# A nanobody against the helical face of odorant-binding protein 28a

How does a protein grip a surface that is both greasy and charged? Our target is General odorant-binding protein 28a from Drosophila melanogaster, and the site is a helical face where leucine, methionine and valine lie among acidic residues and lysines. Covering hydrocarbon is generally favorable, but taking water away from a charge has a cost that a partner must repay.

Here is the target: FDEKEALAKLMESAESCMPEVGATDADLQEMVKKQPASTYAGKCLRACVMKNIGILDANGKLDTEAGHEKAKQYTGNDPAKLKIALEIGDTCAAITVPDDHCEAAEAYGTCFRGEAKKHGLL

And here is the starting nanobody: QVQLQESGGGLVQAGGSLRLSCAASGFDIEFYNMGWYRQAPGKEREFVAAITLTGDTNYADSVKGRFTISRDNAKNTVYLQMNSLKPEDTAVYYCAASLPGRPDRPRYWGQGTQVTVSS

Co-folded model of the target and the binder:
Amino acid sequence: FDEKEALAKLMESAESCMPEVGATDADLQEMVKKQPASTYAGKCLRACVMKNIGILDANGKLDTEAGHEKAKQYTGNDPAKLKIALEIGDTCAAITVPDDHCEAAEAYGTCFRGEAKKHGLL
Amino acid sequence: QVQLQESGGGLVQAGGSLRLSCAASGFDIEFYNMGWYRQAPGKEREFVAAITLTGDTNYADSVKGRFTISRDNAKNTVYLQMNSLKPEDTAVYYCAASLPGRPDRPRYWGQGTQVTVSS
């Protein structure tokens, strides 16, 4: 339930992904600041991280079941936050995304950011 | 432009105290493990103290109980409180930032601040 522990695990995944996809420090900063990816390598960084934490399936599509498990882990015991996270996850799992997994990850990210704004979380 | 800038160094008598600050710009320290290193003339740079992004601390044996590392993420600043200073603590002190997967390989370094402890 520790938010800082979850952040540490996310950053560890990002560090291991950066050399695999050729992402730079600027790409990393865009991701942690919840900004749109400005480079293809930045999109691939997000795809790599999403796969490492298990929310994308083998085809690069959002895994609704894994997304529900992550929502439970990262919202702690707050039922209102959990309900919102599940609604966002279900809404974004239904969108049409490109076949390219890097572009798909950014499309999902755009959806997550937009839905979070609608709920006043951003 | 990523930058770490140390301050607070100076000349102090043995037994005295100093507080070093390290202000970060161009990145948010909340996502990094932060640390202090020092280098005395003619010696290799050595580890002094570290604080993880989760708040866990670690110290070199030579400074345990005398030095305290802390972080203030809202001010984007890391501190090193140095008490009971000894002449052997004389060195240039460097602030450093590391990603969690590579805590022993800092990604960013400061320019350093001189600490001189006189007997």
């Amino acid at each position: 339930f520790d938010e800082k522990e979850a952040l540490a695990k996310l950053m560890e995944s990002a560090e291991s992904c950066m050399p695999e996809v050729g992402a730079t420090d600027a790409d990393l900063q865009e991701m942690v600041k919840k900004q749109p990816a400005s480079t293809y390598a930045g999109k691939c960084l997000r795809a790599c991280v999403m796969k490492n934490i298990g929310i994308l399936d083998a085809n690069g599509k959002l895994d609704t079941e894994a997304g529900h498990e992550k929502a439970k882990q990262y919202t702690g015991n707050d039922p209102a936050k959990l309900k919102i996270a599940l609604e966002i996850g279900d809404t974004c799992a239904a969108i049409t995304v490109p076949d390219d997994h890097c572009e798909a990850a950014e499309a999902y990210g755009t959806c997550f950011r937009g839905e979070a704004k609608k709920h006043g979380l951003l | 432009q990523v930058q770490l800038q140390e301050s607070g160094g100076g000349l102090v008598q043995a037994g005295g105290s100093l507080r070093l600050s390290c202000a970060a710009s161009g990145f948010d320290i909340e996502f990094y493990n932060m640390g202090w290193y020092r280098q005395a003339p003619g010696k290799e740079r050595e580890f002094v103290a570290a604080i993880t992004l989760t708040g866990d601390t670690n110290y070199a044996d030579s400074v345990k109980g005398r030095f305290t590392i802390s972080r203030d993420n809202a001010k984007n600043t890391v501190y090193l409180q140095m008490n009971s200073l000894k002449p052997e603590d004389t060195a240039v002190y460097y602030c450093a930032a590391s990603l969690p997967g590579r805590p022993d390989r800092p990604r960013y370094w400061g320019q350093g601040t001189q600490v001189t402890v006189s007997s």

Every structure and binding outcome here is computed rather than measured. Numbering is sequential along each chain and follows no antibody scheme. Edits are always in the binder, and each mutant is built on and compared with the best design so far, which we call the baseline.

## CDR3 and the acidic patch

We begin with L99→M + R102→K + Y108→H, which likely wins on binding against the starting design. The start has no reliable placement on the target, whereas this mutant does. Its M99 rests against target M11, E15 and L28, its K102 lies along target E15 and hydrogen-bonds to it through the backbone, and its H108 hydrogen-bonds to target D25. We cannot divide the credit, and all three edits go forward.

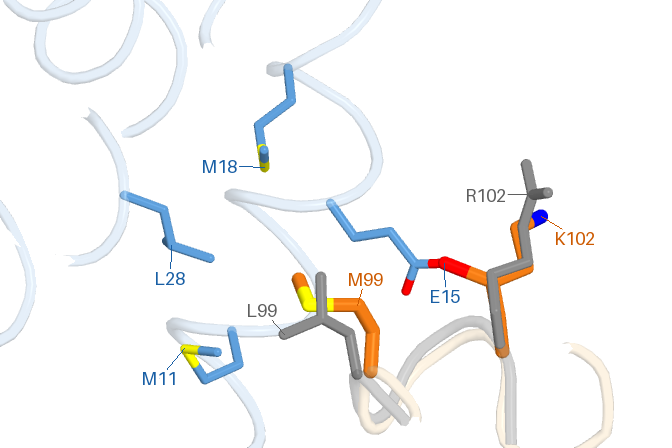
L99→M + R102→K near target M11, E15, M18 and L28, with old side chains gray, new ones orange and target residues blue. Throughout, dashed lines are the polar contacts of just the one model drawn; the description keeps to bonds found in a majority of the models.

When M99→L + G101→K + H108→Y is applied, predicted binding should weaken slightly. In the baseline, M99 covers a largely nonpolar patch, the G101 backbone bonds to target E15, and H108 bonds to target D25. The mutant's pose is too uncertain to show which contacts survive. We keep the baseline.

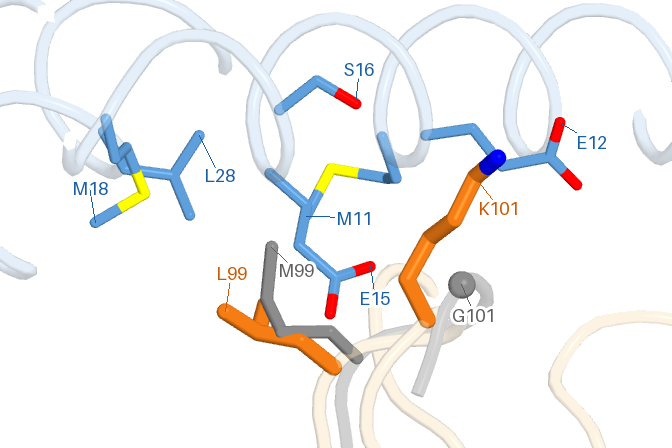
M99→L + G101→K beside target M11, E12, E15, S16, M18 and L28.

## CDR1, CDR2 and the edges of the site

The L53→I mutant is expected to bind about as well as the baseline. Either isomer at this CDR2 position touches target L7 and A8, which may explain the tie. Elsewhere, binder H108 settles against target D25, while binder D28 loses its salt bridge to target K33. Leucine stays.

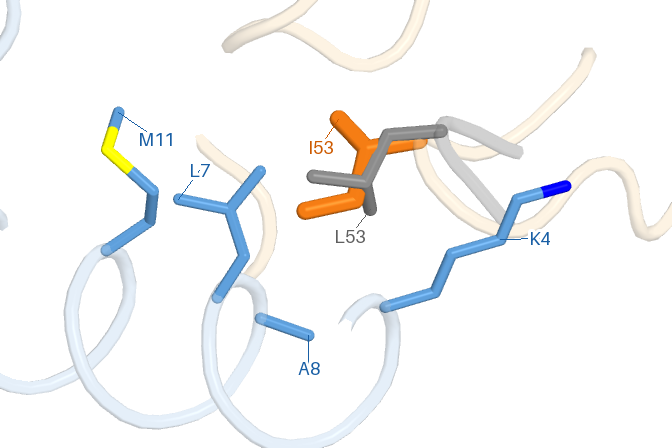
L53→I beside target K4, L7, A8 and M11.

With D28→G + T54→Q, the binder is predicted to outperform the baseline. In CDR1, glycine gives up the salt bridge to target K33. In CDR2, glutamine keeps threonine's contact with target K4 and adds a hydrogen bond to target E5, plausibly through its longer reach. At target D25, binder R107 gains packing as H108 loses its hydrogen bond. Either edit could be responsible, and both join the baseline.

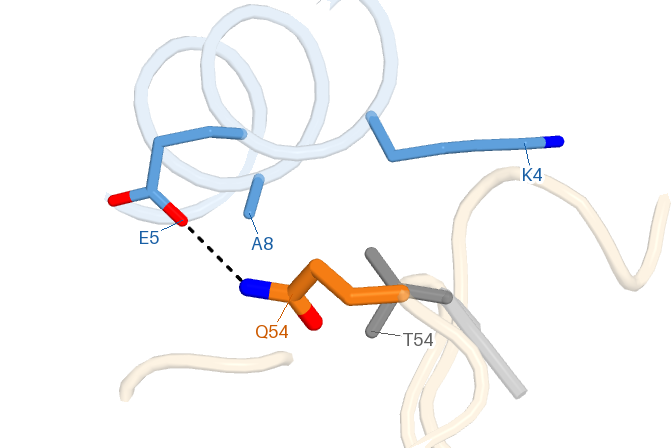
T54→Q beside target K4, E5 and A8.

## The loop over target E15

Against this baseline, G101→K likely loses on binding. Glycine offers target E15 a backbone hydrogen bond, and with lysine the complex is no longer reliably placed. A positive charge looks attractive near glutamates, but perhaps this loop, with K102 next door, accommodates it poorly. We keep glycine.

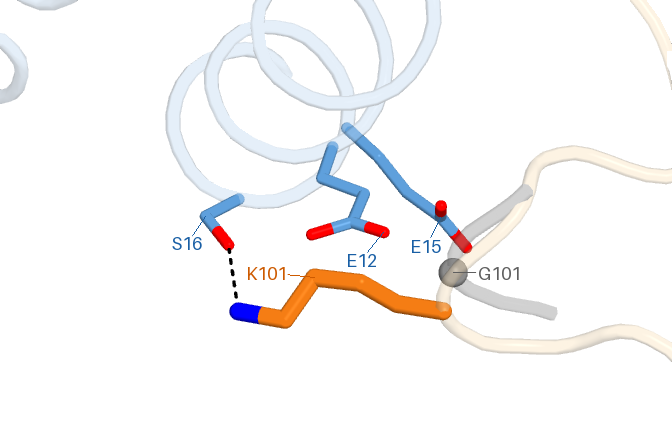
G101→K beside target E12, E15 and S16.

With M99→Y + K102→N, modelled binding should weaken greatly. Baseline M99 lies against target E15 and L28, and binder K102 also leans on that glutamate. A bulky ring and a short amide may fit poorly where long, flexible chains sit, but there is no trustworthy pose to check. Neither edit is kept.

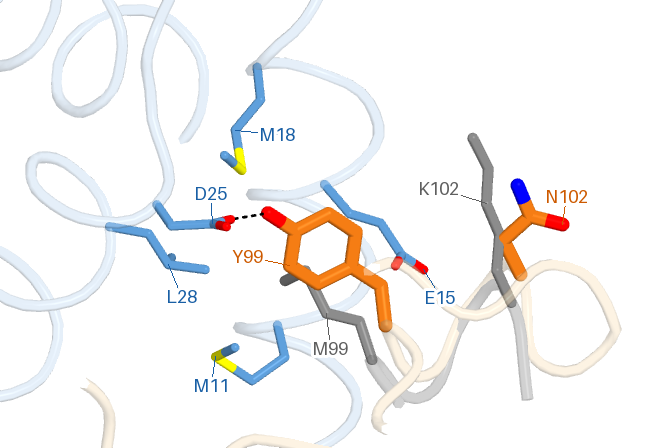
M99→Y + K102→N near target M11, E15, M18, D25 and L28.

The Q54→T + M99→L + G101→K mutant is expected to bind far more weakly than the baseline. It removes the amide that bonds to target E5, reshapes the side chain over target L28, and again puts lysine beside binder K102. Its placement is unresolved, so the blame cannot be assigned, and the baseline stands.

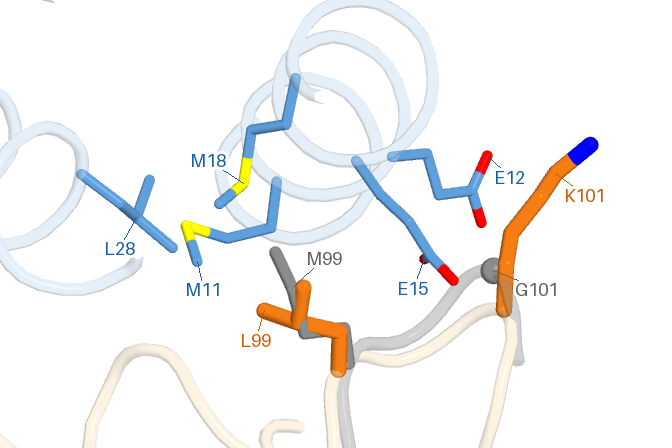
M99→L + G101→K near target M11, E12, E15, M18 and L28.

## The flanks at target D25 and E5

Take M99→L + K102→S + R107→S: the binder is predicted to underperform the baseline by a wide margin. All three original residues touch the target, with R107 lying against target D25 and forming a salt bridge to it. Serine has neither arginine's reach nor its charge, which may matter, though no dependable pose emerges. We set this mutant aside.

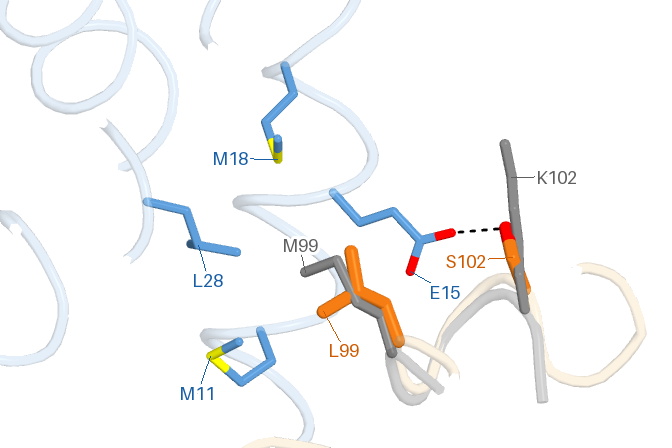
M99→L + K102→S near target M11, E15, M18 and L28.

Against the baseline, Q54→L + P100→H + R107→V likely loses heavily on binding. Leucine cannot reproduce glutamine's hydrogen bond to target E5, nor valine the salt bridge to target D25. Binder P100 sits on target M11 and E12, and its ring may also brace the loop. The new contacts cannot be read with confidence, and nothing carries forward.

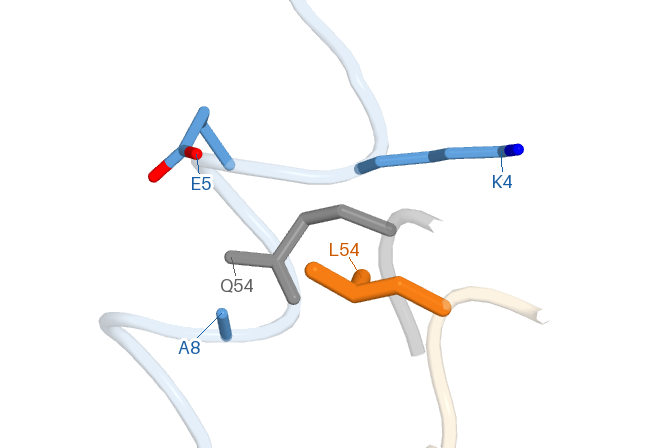
Q54→L beside target K4, E5 and A8.

When L53→I + Q54→T is applied, predicted binding should fall sharply. Baseline L53 touches target K4 and A8, while Q54 touches target K4 and bonds to E5. The mutant finds no convincing position. Since isoleucine alone ties in our earlier comparison, losing glutamine is the likelier cause in this setting, though the edits may interact. The baseline holds.

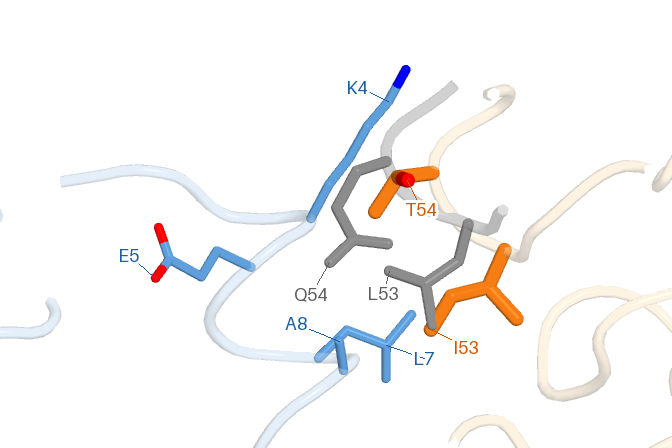
L53→I + Q54→T beside target K4, E5, L7 and A8.

The E30→W + M99→Y + R107→Y mutant is expected to show much weaker binding. Binder E30 only grazes target L7, but M99 covers target E15 and L28, and R107 pairs with target D25. The aromatic rings may crowd the interface, and tyrosine cannot supply the positive charge. Without a settled pose that remains inference, and we keep none of them.

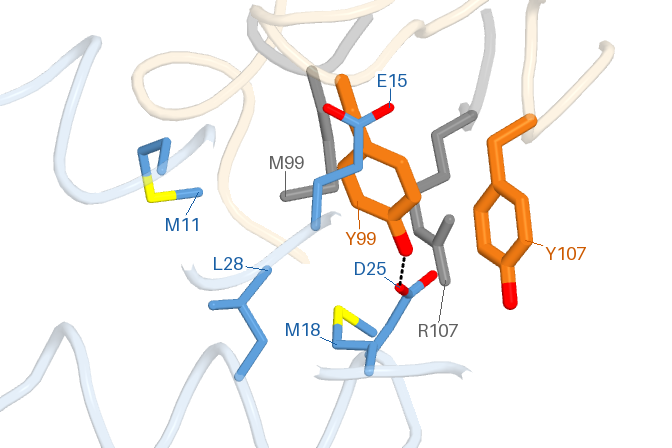
M99→Y + R107→Y near target M11, E15, M18, D25 and L28.

## Polar contacts along the first helix

Now take Q54→T + G101→K + K102→S: the binder is predicted to outperform the baseline by a wide margin. Its K101 retains the backbone bond to target E15, lies along target E12 and E15, and hydrogen-bonds to target S16. Where K102 simply leans on target E15, S102 bonds to it through both backbone and side chain. Binder T54 keeps target K4 but gives up the bond to E5, and R107 loses its packing on target D25 while retaining the salt bridge.

Notice that each of these edits also appears in a losing mutant. One reading is that lysine at 101 needs a small hydrogen-bonding neighbor at 102, though no mutant isolates that pair. All three enter the baseline.

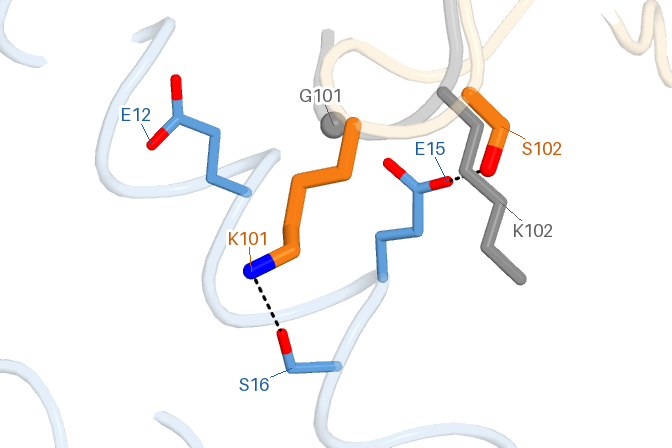
G101→K + K102→S beside target E12, E15 and S16.

Against the new baseline, T54→L + S102→R + R107→A likely loses badly on binding. It changes the residue touching target K4, removes the hydroxyl that bonds to target E15, and deletes the charge paired with target D25. Those polar losses are plausible causes, but the mutant cannot be placed reliably. We keep the baseline.

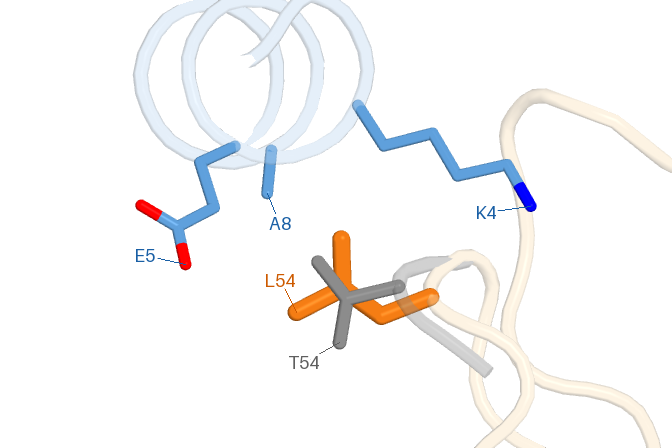
T54→L beside target K4, E5 and A8.

## The nonpolar patches and their surroundings

When M99→Y is applied alone, modelled binding should weaken greatly. Yet tyrosine touches target E15, M18 and L28, just as methionine does, and adds a hydrogen bond to target D25. Binder E30 gains contact with target L7, while binder L53 trades target L7 for M11. These contacts do not explain the loss. Methionine stays.

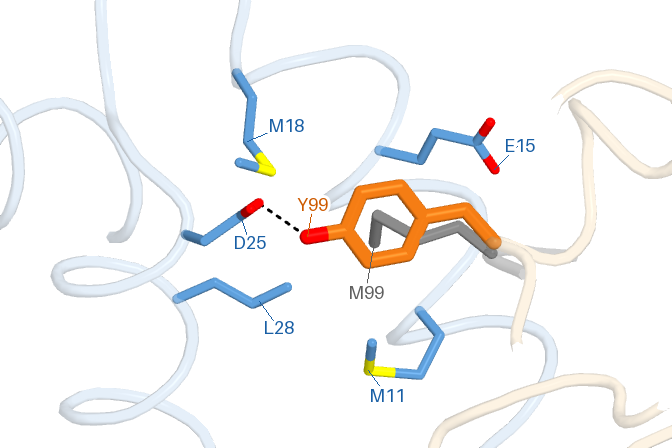
M99→Y among target M11, E15, M18, D25 and L28.

The M99→L mutant is expected to bind slightly more strongly than the baseline. Leucine keeps target E15 and L28 but no longer reaches target M18. Elsewhere, binder H108 comes to rest on target D25, and binder L53 loses target L7. The contacts offer no clear reason, though leucine's lower flexibility may make it cheaper to hold in place. We carry it forward.

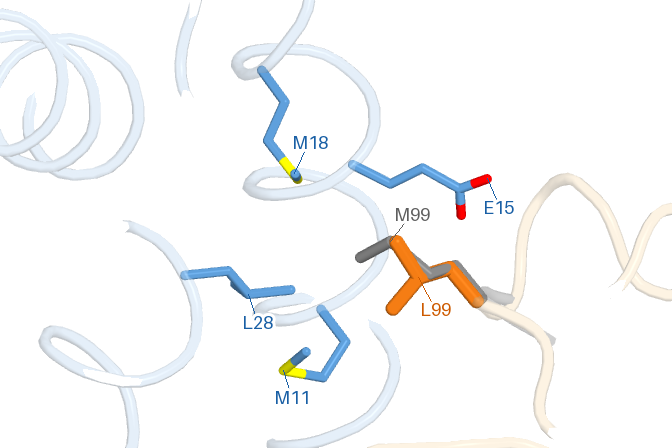
M99→L among target M11, E15, M18 and L28.

With L53→I on this background, the binder is predicted to outperform the baseline. Leucine touches target A8 and M11. Isoleucine keeps both and adds target L7, which binder E30 now contacts too. In the earlier tie, leucine already reaches L7, so the different branching may help here by filling a gap. Isoleucine joins the baseline.

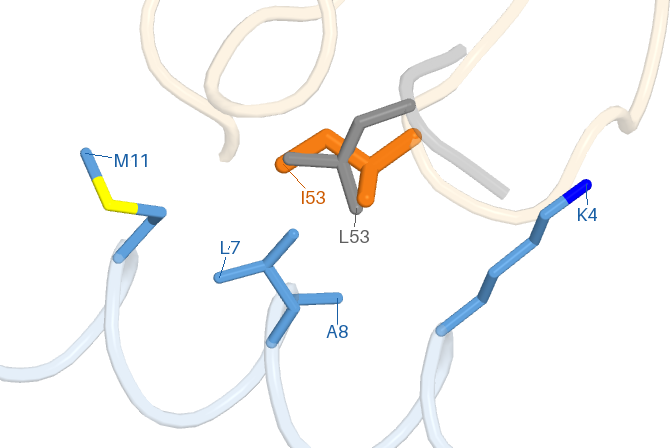
L53→I beside target K4, L7, A8 and M11.

Against that baseline, D104→R likely ties on binding. Neither side chain at this CDR3 position makes lasting contact with the target, which probably explains why reversing the charge matters so little. Binder G26 loses its backbone bond to target K33, and E30 slips off target L7, without evident cost. We keep aspartate.

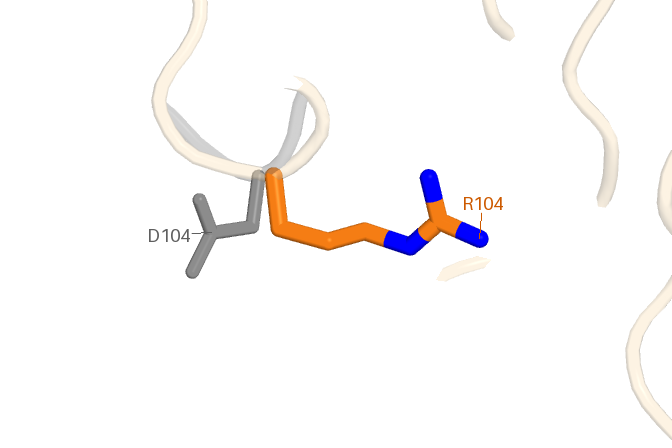
D104→R, with no target residue close enough to be drawn.

## The whole interface

The best design overall is the baseline that takes up I53, and it is predicted to bind far better than the start: QVQLQESGGGLVQAGGSLRLSCAASGFGIEFYNMGWYRQAPGKEREFVAAITITGDTNYADSVKGRFTISRDNAKNTVYLQMNSLKPEDTAVYYCAASLPKSPDRPRHWGQGTQVTVSS

Its net edits are D28→G + L53→I + G101→K + R102→S + Y108→H, and its interface is modelled with confidence.

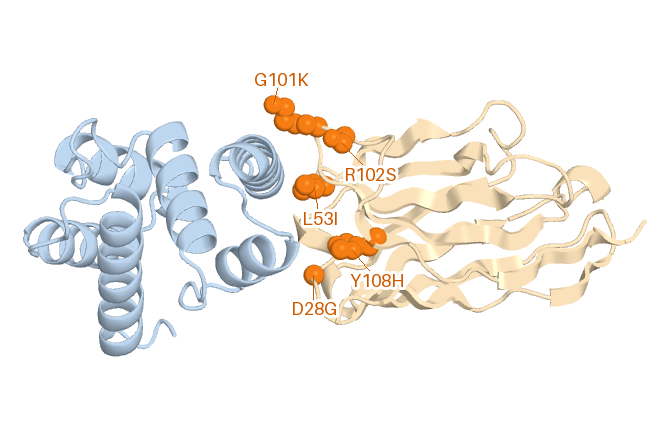
The final complex, with the target pale blue, the binder pale orange and side chains that differ from the start as orange spheres.

So what does this target want? Over its nonpolar patches, the predictions favor moderately sized aliphatic side chains: binder I53 on target L7, A8 and M11, L99 on target L28 and E15, and P100 on target M11 and E12. In CDR1, F31 covers target L7, M11 and V32, Y32 bonds to target Q29, and the G26 backbone bonds to target K33, though no mutant tests these positions.

Around the acids, they favor binder K101 together with a small hydroxyl-bearing S102 at target E15, and positively charged R107, accompanied by H108, at target D25. With that loop in place, threonine suffices at binder 54, against target K4 and E5.

They disfavor tyrosine at binder 99 and adjacent lysines at 101 and 102. Every mutant that replaces R107 also fares far worse, although that edit never comes alone. Above all, the predictions favor judging a side chain together with its neighbors, because the same edit can lose in one setting and win in another.